# Designing a minibinder for shikimate kinase

The target is shikimate kinase.

Target sequence: MNLVLIGMPGCGKSTIGKILSKELNMKFYDADKYLEDRNNMKISDMFKRGEEFFRNLESAALKELSFEENSVIATGGGAVTREKNILCLKKKGKIVFINRPPEKIMEDVDIENRPLLEHGKSRILKLYEERYKLYINYCDYQVLNDGSIDRVVLSIKKYLEGEGI

Starting binder sequence: NERAIEVRLYAYTAFARLQQDGELPADWKKFPPYVREALEKAAEKLKAKKKSLEDYPKRILKAASQ

A model of the two together, with the target as the first chain:
């Protein structure tokens, strides 16, 4: 059984996923890093060839990861935009939506640590509103990340325990 | 319009906490005053009904704008 993390960019999927993988004795995959390594290409360069090119490579990488066992898989924020990605990941996995509200995502943005892709309040809000229904409809469990990583980790562990995992 | 954007941003934070715990966020006092007022009005209107969560942020904004 795999644990699949979905949610907005900046919602804490990688950080929380690494903690969970250690505490649950599971492997950890960051799907974006896996995708870049698999194709020997940066995601930014994939997008230069078009979003469809990137999404096709992303779907292939997620399908490969869906065959893993005993793994935490942190997905890219747009993985949910293709239903087939979710369907393949659900076959051996539970999907957890890490809901980090856009206001909290904006708090975490550090201009020094982020490229100059402008993430204004309205851009973050628009993306969240566009994807929220996808995240909530596809997930098996939703957890709020509004400040305490320890609470998020505990909540997910309790959920998995209740599922007999 | 910027105020409406900010109310929406904070509404998602308040909504998620209220849904999970039935309480306002711990950092509620840090919200801009007009956001707090709008969300308080929305919360009063929403306490009477346990609705589907899908459109809750929009319902908070609608209630707050009245």
């Amino acid at each position: 059984m795999n644990l699949v993390l979905i949610g907005m960019p900046g919602c804490g999927k990688s950080t929380i996923g690494k903690i969970l993988s250690k505490e649950l004795n599971m492997k950890f995959y960051d799907a974006d890093k896996y995708l870049e390594d698999r194709n020997n290409m940066k995601i930014s360069d994939m997008f230069k060839r078009g979003e469809e090119f990137f999404r096709n490579l992303e779907s292939a990488a997620l399908k490969e990861l869906s065959f893993e066992e005993n793994s935490v898989i942190a997905t890219g924020g747009g993985a949910v935009t293709r239903e087939k990605n979710i369907l393949c990941l659900k076959k051996k996995g539970k999907i957890v939506f890490i809901n980090r509200p856009p206001e909290k995502i904006m708090e975490d943005v550090d201009i020094e640590n982020r490229p100059l892709l402008e993430h204004g309040k309205s851009r973050i809000l628009k993306l969240y509103e566009e994807r929220y229904k996808l995240y909530i409809n596809y997930c098996d469990y939703q957890v709020l990340n509004d400040g305490s990583i320890d609470r998020v980790v505990l909540s997910i562990k309790k959920y998995l325990e209740g599922e007999g995992i | 319009n910027e105020r409406a954007i900010e109310v929406r941003l904070y509404a998602y934070t308040a909504f998620a906490r209220l849904q999970q715990d039935g309480e306002l966020p711990a950092d509620w006092k840090k919200f801009p005053p007009y956001v707090r007022e709008a969300l308080e009005k929305a919360a009063e209107k929403l306490k009477a009904k346990k609705k589907s969560l899908e459109d809750y942020p929009k319902r908070i904004l609608k209630a707050a704008s009245q």

The structures described here are computed, and every change in binding is a prediction rather than a measurement.

## The binder's first helix and nearby positions

Q: Does R17Y/A38V reduce the binder's affinity for the target?

A: No, it is predicted to raise it. The starting design has no reliable placement on the target. Now Tyr17, in binder helix 1, rests against target Leu144 and Asp146 and hydrogen-bonds to the aspartate, a site that plausibly suits a ring with a polar tip. Val38, in helix 2, makes no lasting contact, but its share of the gain cannot be separated. Both mutations are carried forward.

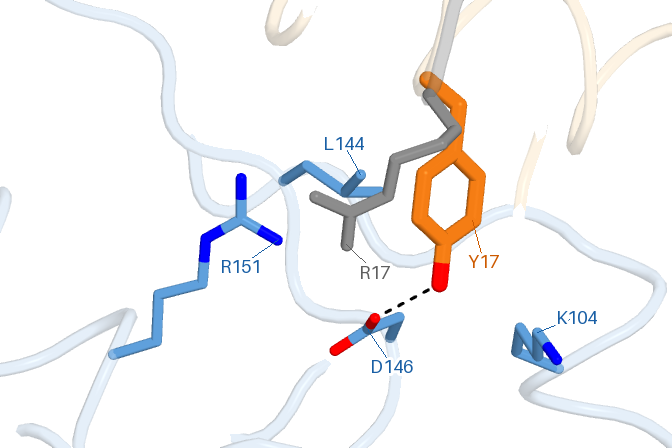
R17Y, with the old side chain in gray, the new one in orange, and target Lys104, Leu144, Asp146 and Arg151 in blue. These views use one predicted model apiece and draw its polar contacts as dashes; only those that persist from model to model count as bonds in the text.

Q: Is the D27W variant worth synthesizing if my goal is tighter binding?

A: No, it is predicted to bind far worse than the best design so far. Binder Asp27, in a loop, only grazes target Lys104, and with tryptophan the binder cannot be placed reliably. So faint a contact does not explain so large a loss.

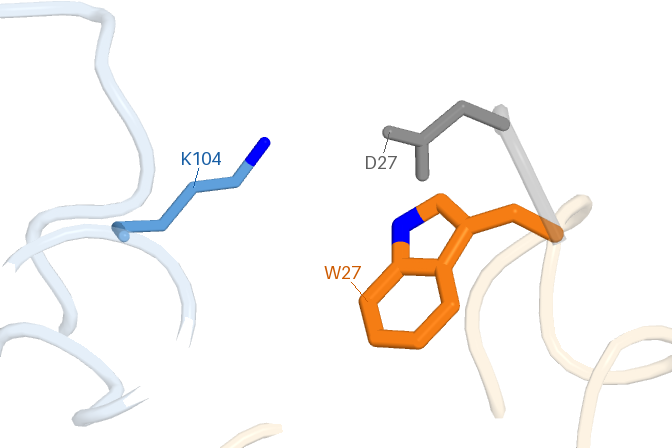
D27W near target Lys104.

Q: What is Y17E/Q19R likely to do to binding?

A: The prediction is a sharp drop, with no dependable binding position. Glutamate removes the binder's Tyr17 ring and could repel target Asp146. Arginine adds bulk and charge where binder Gln19 brushes target Tyr132 and Gln142. Either could be responsible.

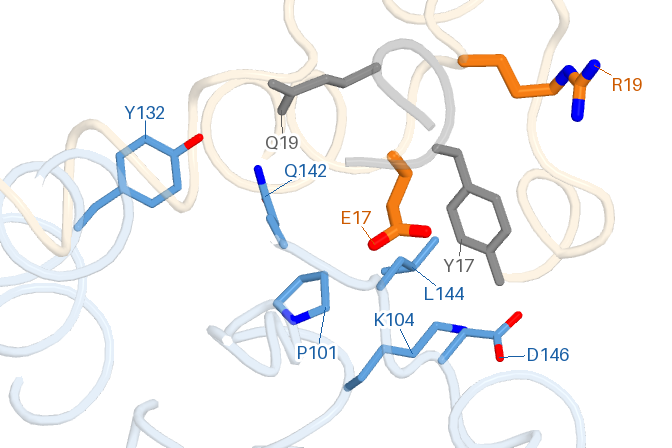
Y17E/Q19R laid onto the earlier design's pose, with target Tyr132, Gln142, Leu144 and Asp146.

Q: Is Y17W/D21N predicted to strengthen or weaken binding?

A: It is predicted to weaken it greatly, leaving the binder's placement uncertain. Tryptophan is aromatic but lacks the hydroxyl that tyrosine can offer target Asp146. Asparagine removes the charge behind binder Asp21's salt bridge with target Arg151. Both losses may matter.

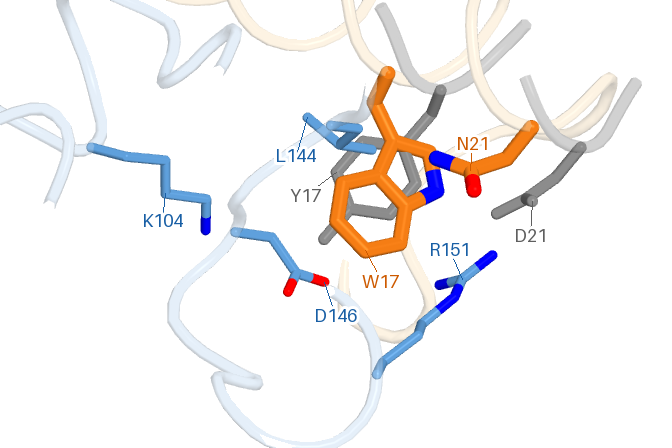
Y17W/D21N laid onto the earlier design's pose, with target Leu144, Asp146 and Arg151.

Q: Were the binder to carry R8Y/A16F, how would it fare against the best design so far?

A: Far worse, by prediction, and no trustworthy complex emerges. Binder Arg8 lies against target Leu125 and forms a salt bridge with Glu129, which tyrosine cannot do. Binder Ala16 touches target Leu144, where phenylalanine may be too large.

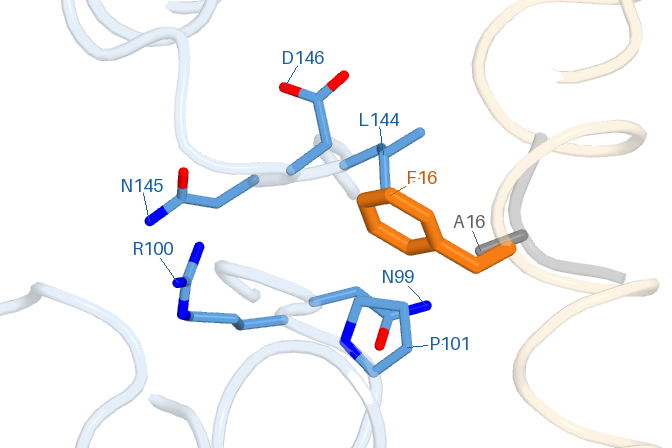
A16F laid onto the earlier design's pose, with target Asn99, Pro101, Leu144 and Asp146.

Q: Does A16P strengthen or weaken the complex?

A: The modelled complex weakens, and its arrangement becomes uncertain. Binder Ala16 offers target Leu144 a small nonpolar side chain that also favors a helix. Proline cannot donate a backbone hydrogen bond and may distort helix 1.

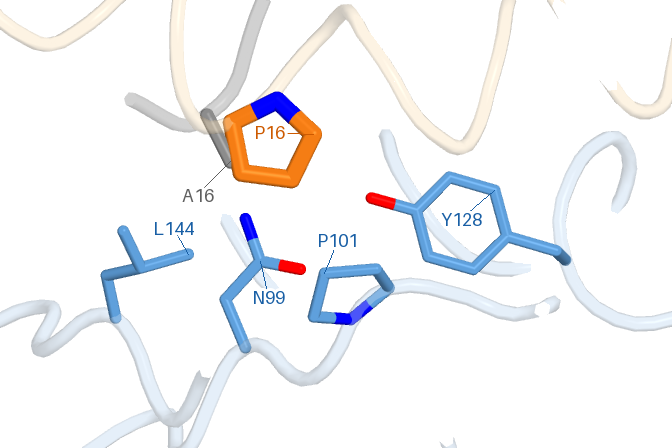
A16P with target Asn99, Pro101, Tyr128 and Leu144.

## Helix 3, its approach loop and the end of helix 1

Q: Does L61R reduce the binder's affinity?

A: No, predicted affinity rises. Binder Leu61, in helix 3, has no lasting contact, whereas arginine lies against target Glu129 and forms a salt bridge with it. Binder Pro57 also settles against target Tyr128, Glu129 and Tyr132, although binder Tyr10 loses its packing with target Glu103. The new charge pair may draw helix 3 in. L61R is kept.

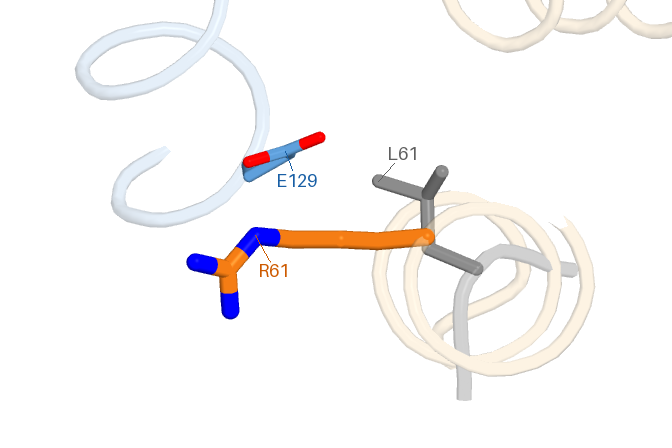
L61R beside target Glu129, with the old binder laid onto the new pose.

Q: Is L53V worth synthesizing for tighter binding?

A: No, it is expected to bind worse. Neither side chain at this binder loop position holds a contact with the target. Yet binder Pro57 leaves target Tyr128, Glu129 and Tyr132, while binder Tyr10 returns to target Glu103. Leu53 may help position helix 3 indirectly.

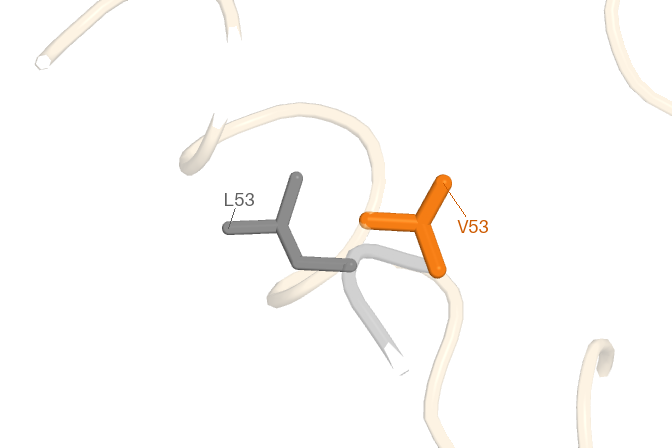
L53V with the old binder laid onto the new pose and no target residue close enough to draw.

Q: What is Q19L likely to do to binding?

A: It is predicted to diminish it greatly, and the binder has no convincing placement. In the best design so far, binder Gln19 hydrogen-bonds to target Tyr132. Leucine's nonpolar side chain cannot, which suggests this site needs a polar partner.

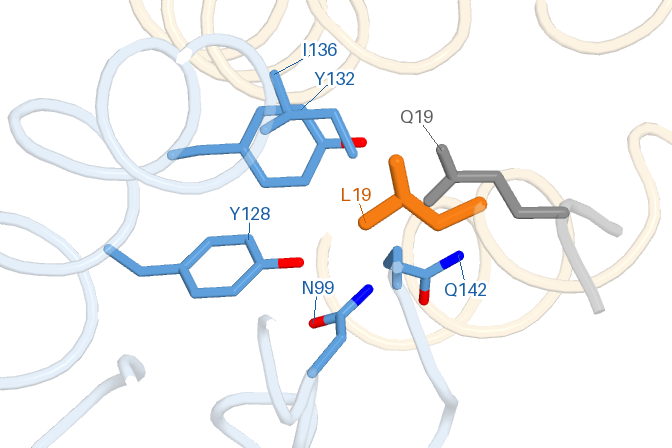
Q19L laid onto the earlier design's pose, with target Tyr128, Tyr132 and Gln142.

Q: Is Y17Q/Y56F predicted to strengthen or weaken binding?

A: It is predicted to weaken it severely, with no reliable complex. Glutamine can hydrogen-bond but lacks the ring that binder Tyr17 sets against target Leu144 and Asp146. Binder Tyr56, in helix 3, has no steady target contact, though losing its hydroxyl could affect the fold.

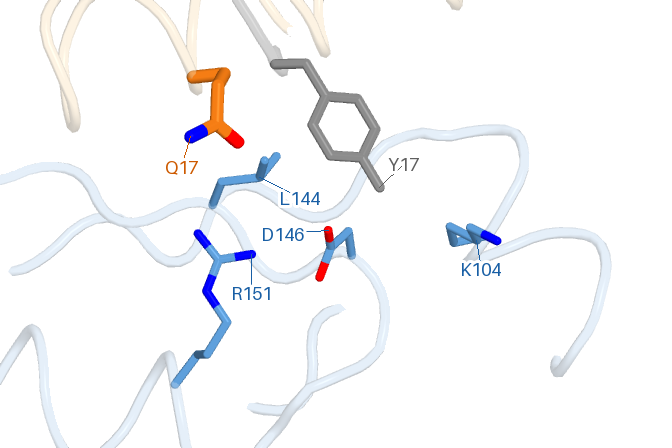
Y17Q with target Lys104, Leu144, Asp146 and Arg151.

Q: How would a binder carrying Q19N fare against the best design so far?

A: Worse, by prediction, and its position becomes uncertain. Asparagine keeps the amide of binder Gln19 but is one carbon shorter, so it may not reach target Tyr132. Together with the leucine result, this suggests that both polarity and length count.

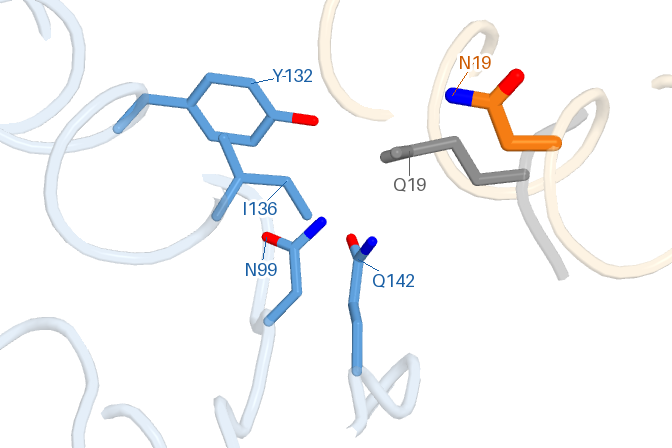
Q19N with target Asn99, Tyr132, Ile136 and Gln142.

Q: Does R61K strengthen or weaken the complex?

A: It weakens the modelled complex. Binder Lys61 keeps the salt bridge with target Glu129 but loses the packing against it. Binder Pro57 slips off target Tyr128 and Glu129, while binder Tyr10 regains target Glu103. Arginine's broad, flat tip may give support that charge alone does not.

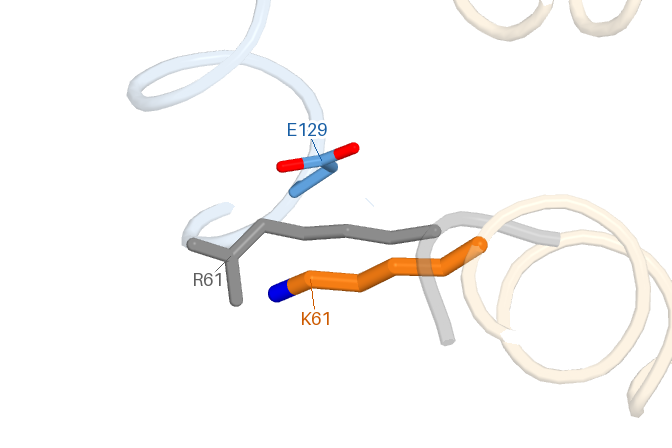
R61K beside target Glu129.

## Side chains facing the target's helices

Q: Does Y10K reduce the binder's affinity?

A: No, it is predicted to increase it. Binder Tyr10, in helix 1, makes only a glancing contact with target Glu103. Lysine lies along that glutamate and forms a salt bridge, so the complementary charge is the likely reason. Y10K joins the best design so far.

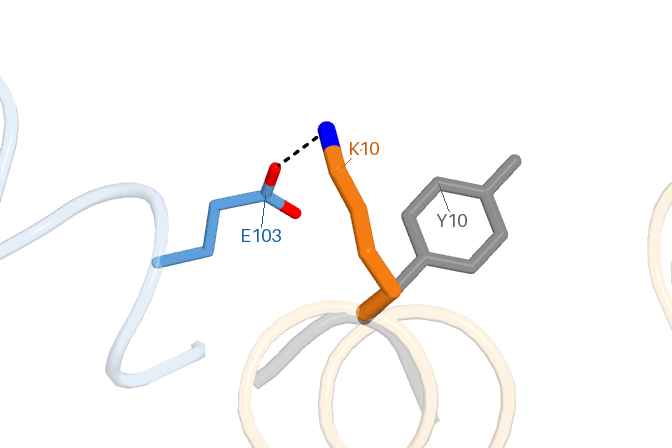
Y10K beside target Glu103.

Q: Is F15L/R61K worth synthesizing for tighter binding?

A: No, its predicted binding is worse. Binder Phe15 rests against target Tyr132, a contact the smaller leucine does not hold. Binder Lys61 here keeps both the packing and the salt bridge with target Glu129. That points toward the lost ring, but R61K alone was already unfavorable, so both may contribute.

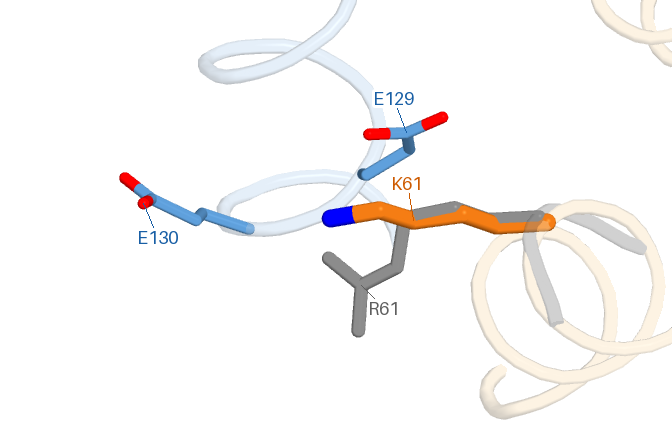
R61K with target Glu129 and Glu130.

Q: What is I5T/E54R likely to do to binding?

A: It is expected to diminish it. Binder Ile5 touches target Lys121 and Leu125, while the smaller, polar threonine keeps only Lys121. In the binder's loop, Arg54 still touches target Lys133 but loses Glu54's hydrogen bond to target Asn137 and brings like charges together. Elsewhere, binder Arg8 leaves target Leu125, binder Leu9 gains target Met106, and binder Glu2 moves away from the like-charged target Glu118. Neither mutation can be singled out.

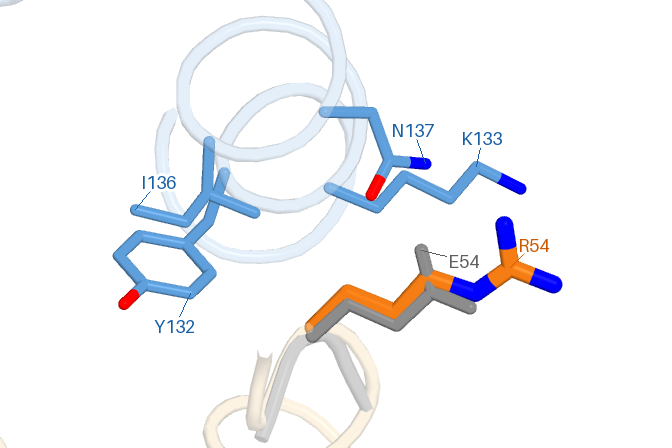
E54R with target Tyr132, Lys133, Ile136 and Asn137.

Q: Is K10R/T13M predicted to strengthen or weaken binding?

A: It is predicted to weaken it greatly, and the binder has no dependable placement. Binder Thr13 sits against target Pro101 and hydrogen-bonds to Glu103, whereas methionine is longer and has no hydroxyl. Arginine preserves the charge that binder Lys10 offers Glu103, making T13M the likelier cause, though it is not tested alone.

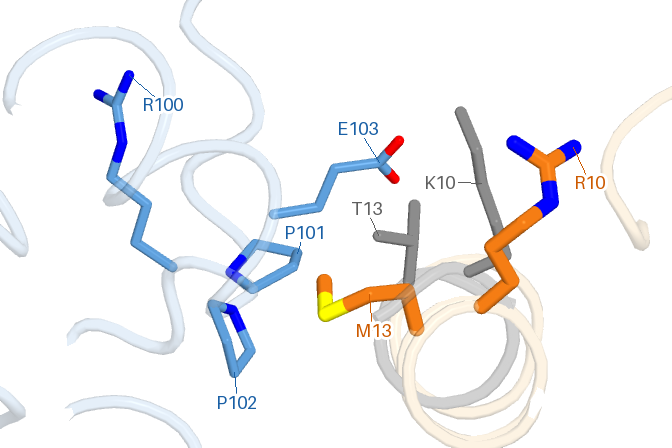
K10R/T13M laid onto the earlier design's pose, with target Pro101, Pro102 and Glu103.

Q: Were the binder to carry S52N/E54D, how would it compare with the best design so far?

A: It is predicted to do better. Binder Asp54 keeps glutamate's contact with target Lys133 and its hydrogen bond to Asn137, and now also nestles against Asn137. Binder Asn52 gives up serine's faint touch on that residue. The shorter acid may fit more snugly, but the gain belongs to the pair, and both are kept.

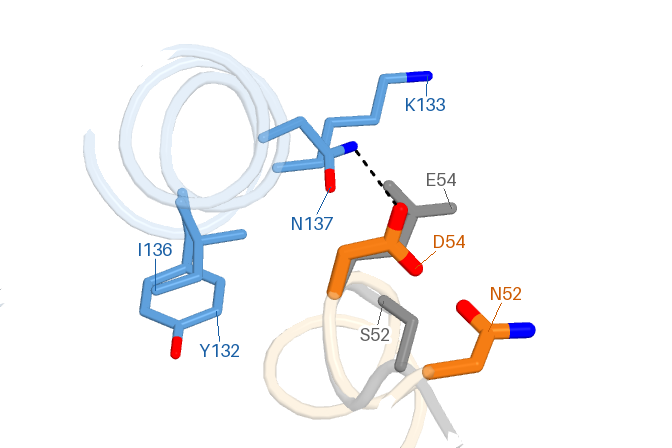
S52N/E54D with target Tyr132, Lys133, Ile136 and Asn137.

Q: Does S65E strengthen or weaken the complex?

A: Neither, according to the prediction. Position 65, near the binder's C-terminus, makes no lasting target contact as serine or glutamate, so the added charge probably has little to act on. Ser65 stays.

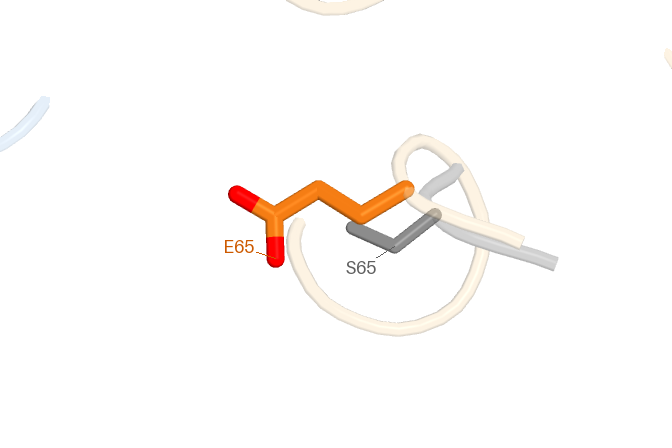
S65E, with no target residue close enough to draw.

Q: Does I5L/D54P reduce the binder's affinity?

A: No, predicted affinity stays about the same. Binder Leu5 touches target Lys121 and Leu125 just as isoleucine does. Binder Pro54 stays against target Lys133 and Asn137 but loses the hydrogen bond. That bond may be dispensable, unless the two mutations offset each other. Neither is carried forward.

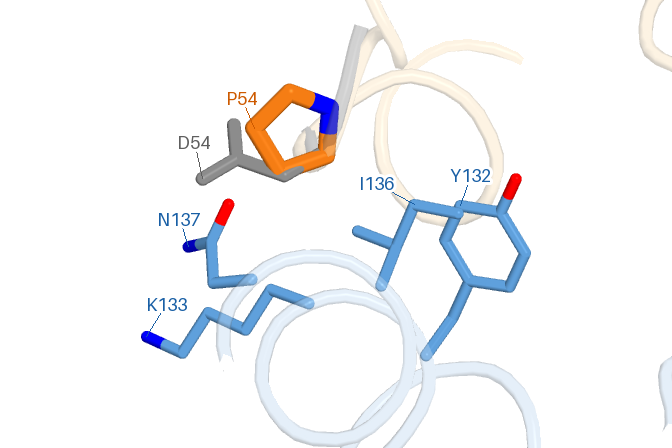
D54P with target Tyr132, Lys133, Ile136 and Asn137.

## The whole interface

The best design overall carries Y10K/R17Y/A38V/S52N/E54D/L61R. It is predicted to bind far better than the starting design, with a confidently modelled interface.

Final binder sequence: NERAIEVRLKAYTAFAYLQQDGELPADWKKFPPYVREVLEKAAEKLKAKKKNLDDYPKRIRKAASQ

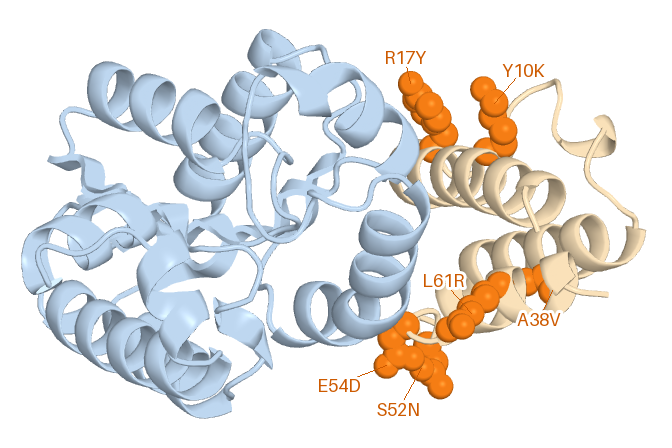
The final complex, with the target pale blue, the binder pale orange, and side chains that differ from the start as orange spheres.

## What this target wants from a binder

The predictions favor positive charges facing the target's glutamates: binder Lys10 for Glu103, and binder Arg8 and Arg61 for Glu129. At position 61, arginine does better than lysine.

Binder helix 1 carries most of the interface. Its Ile5, Leu9 and Tyr12 cover target Leu125, and its Glu6 pairs with target Lys121. Position 5 appears to accept isoleucine or leucine. Further along, the predictions favor a small hydroxyl side chain at 13 for target Glu103, alanine at 16 beside target Leu144, and tyrosine at 17 for target Leu144 and Asp146. Target Tyr132 is met by the ring of binder Phe15 and the long amide of Gln19. The preferences at 5, 8, 13, 15 and 17 rest on paired mutations and are less certain.

The binder's other contact region sets Pro57 against target Tyr128, Glu129 and Tyr132, apparently with indirect help from Leu53. A compact side chain at binder position 54 seems to suit target Lys133 and Asn137.

The predictions argue against proline at binder position 16, a shorter or nonpolar side chain at 19, valine at 53 and tryptophan at 27. More tentatively, they disfavor bulk at 13 or 16, loss of the acid at 21 and a positive charge at 54.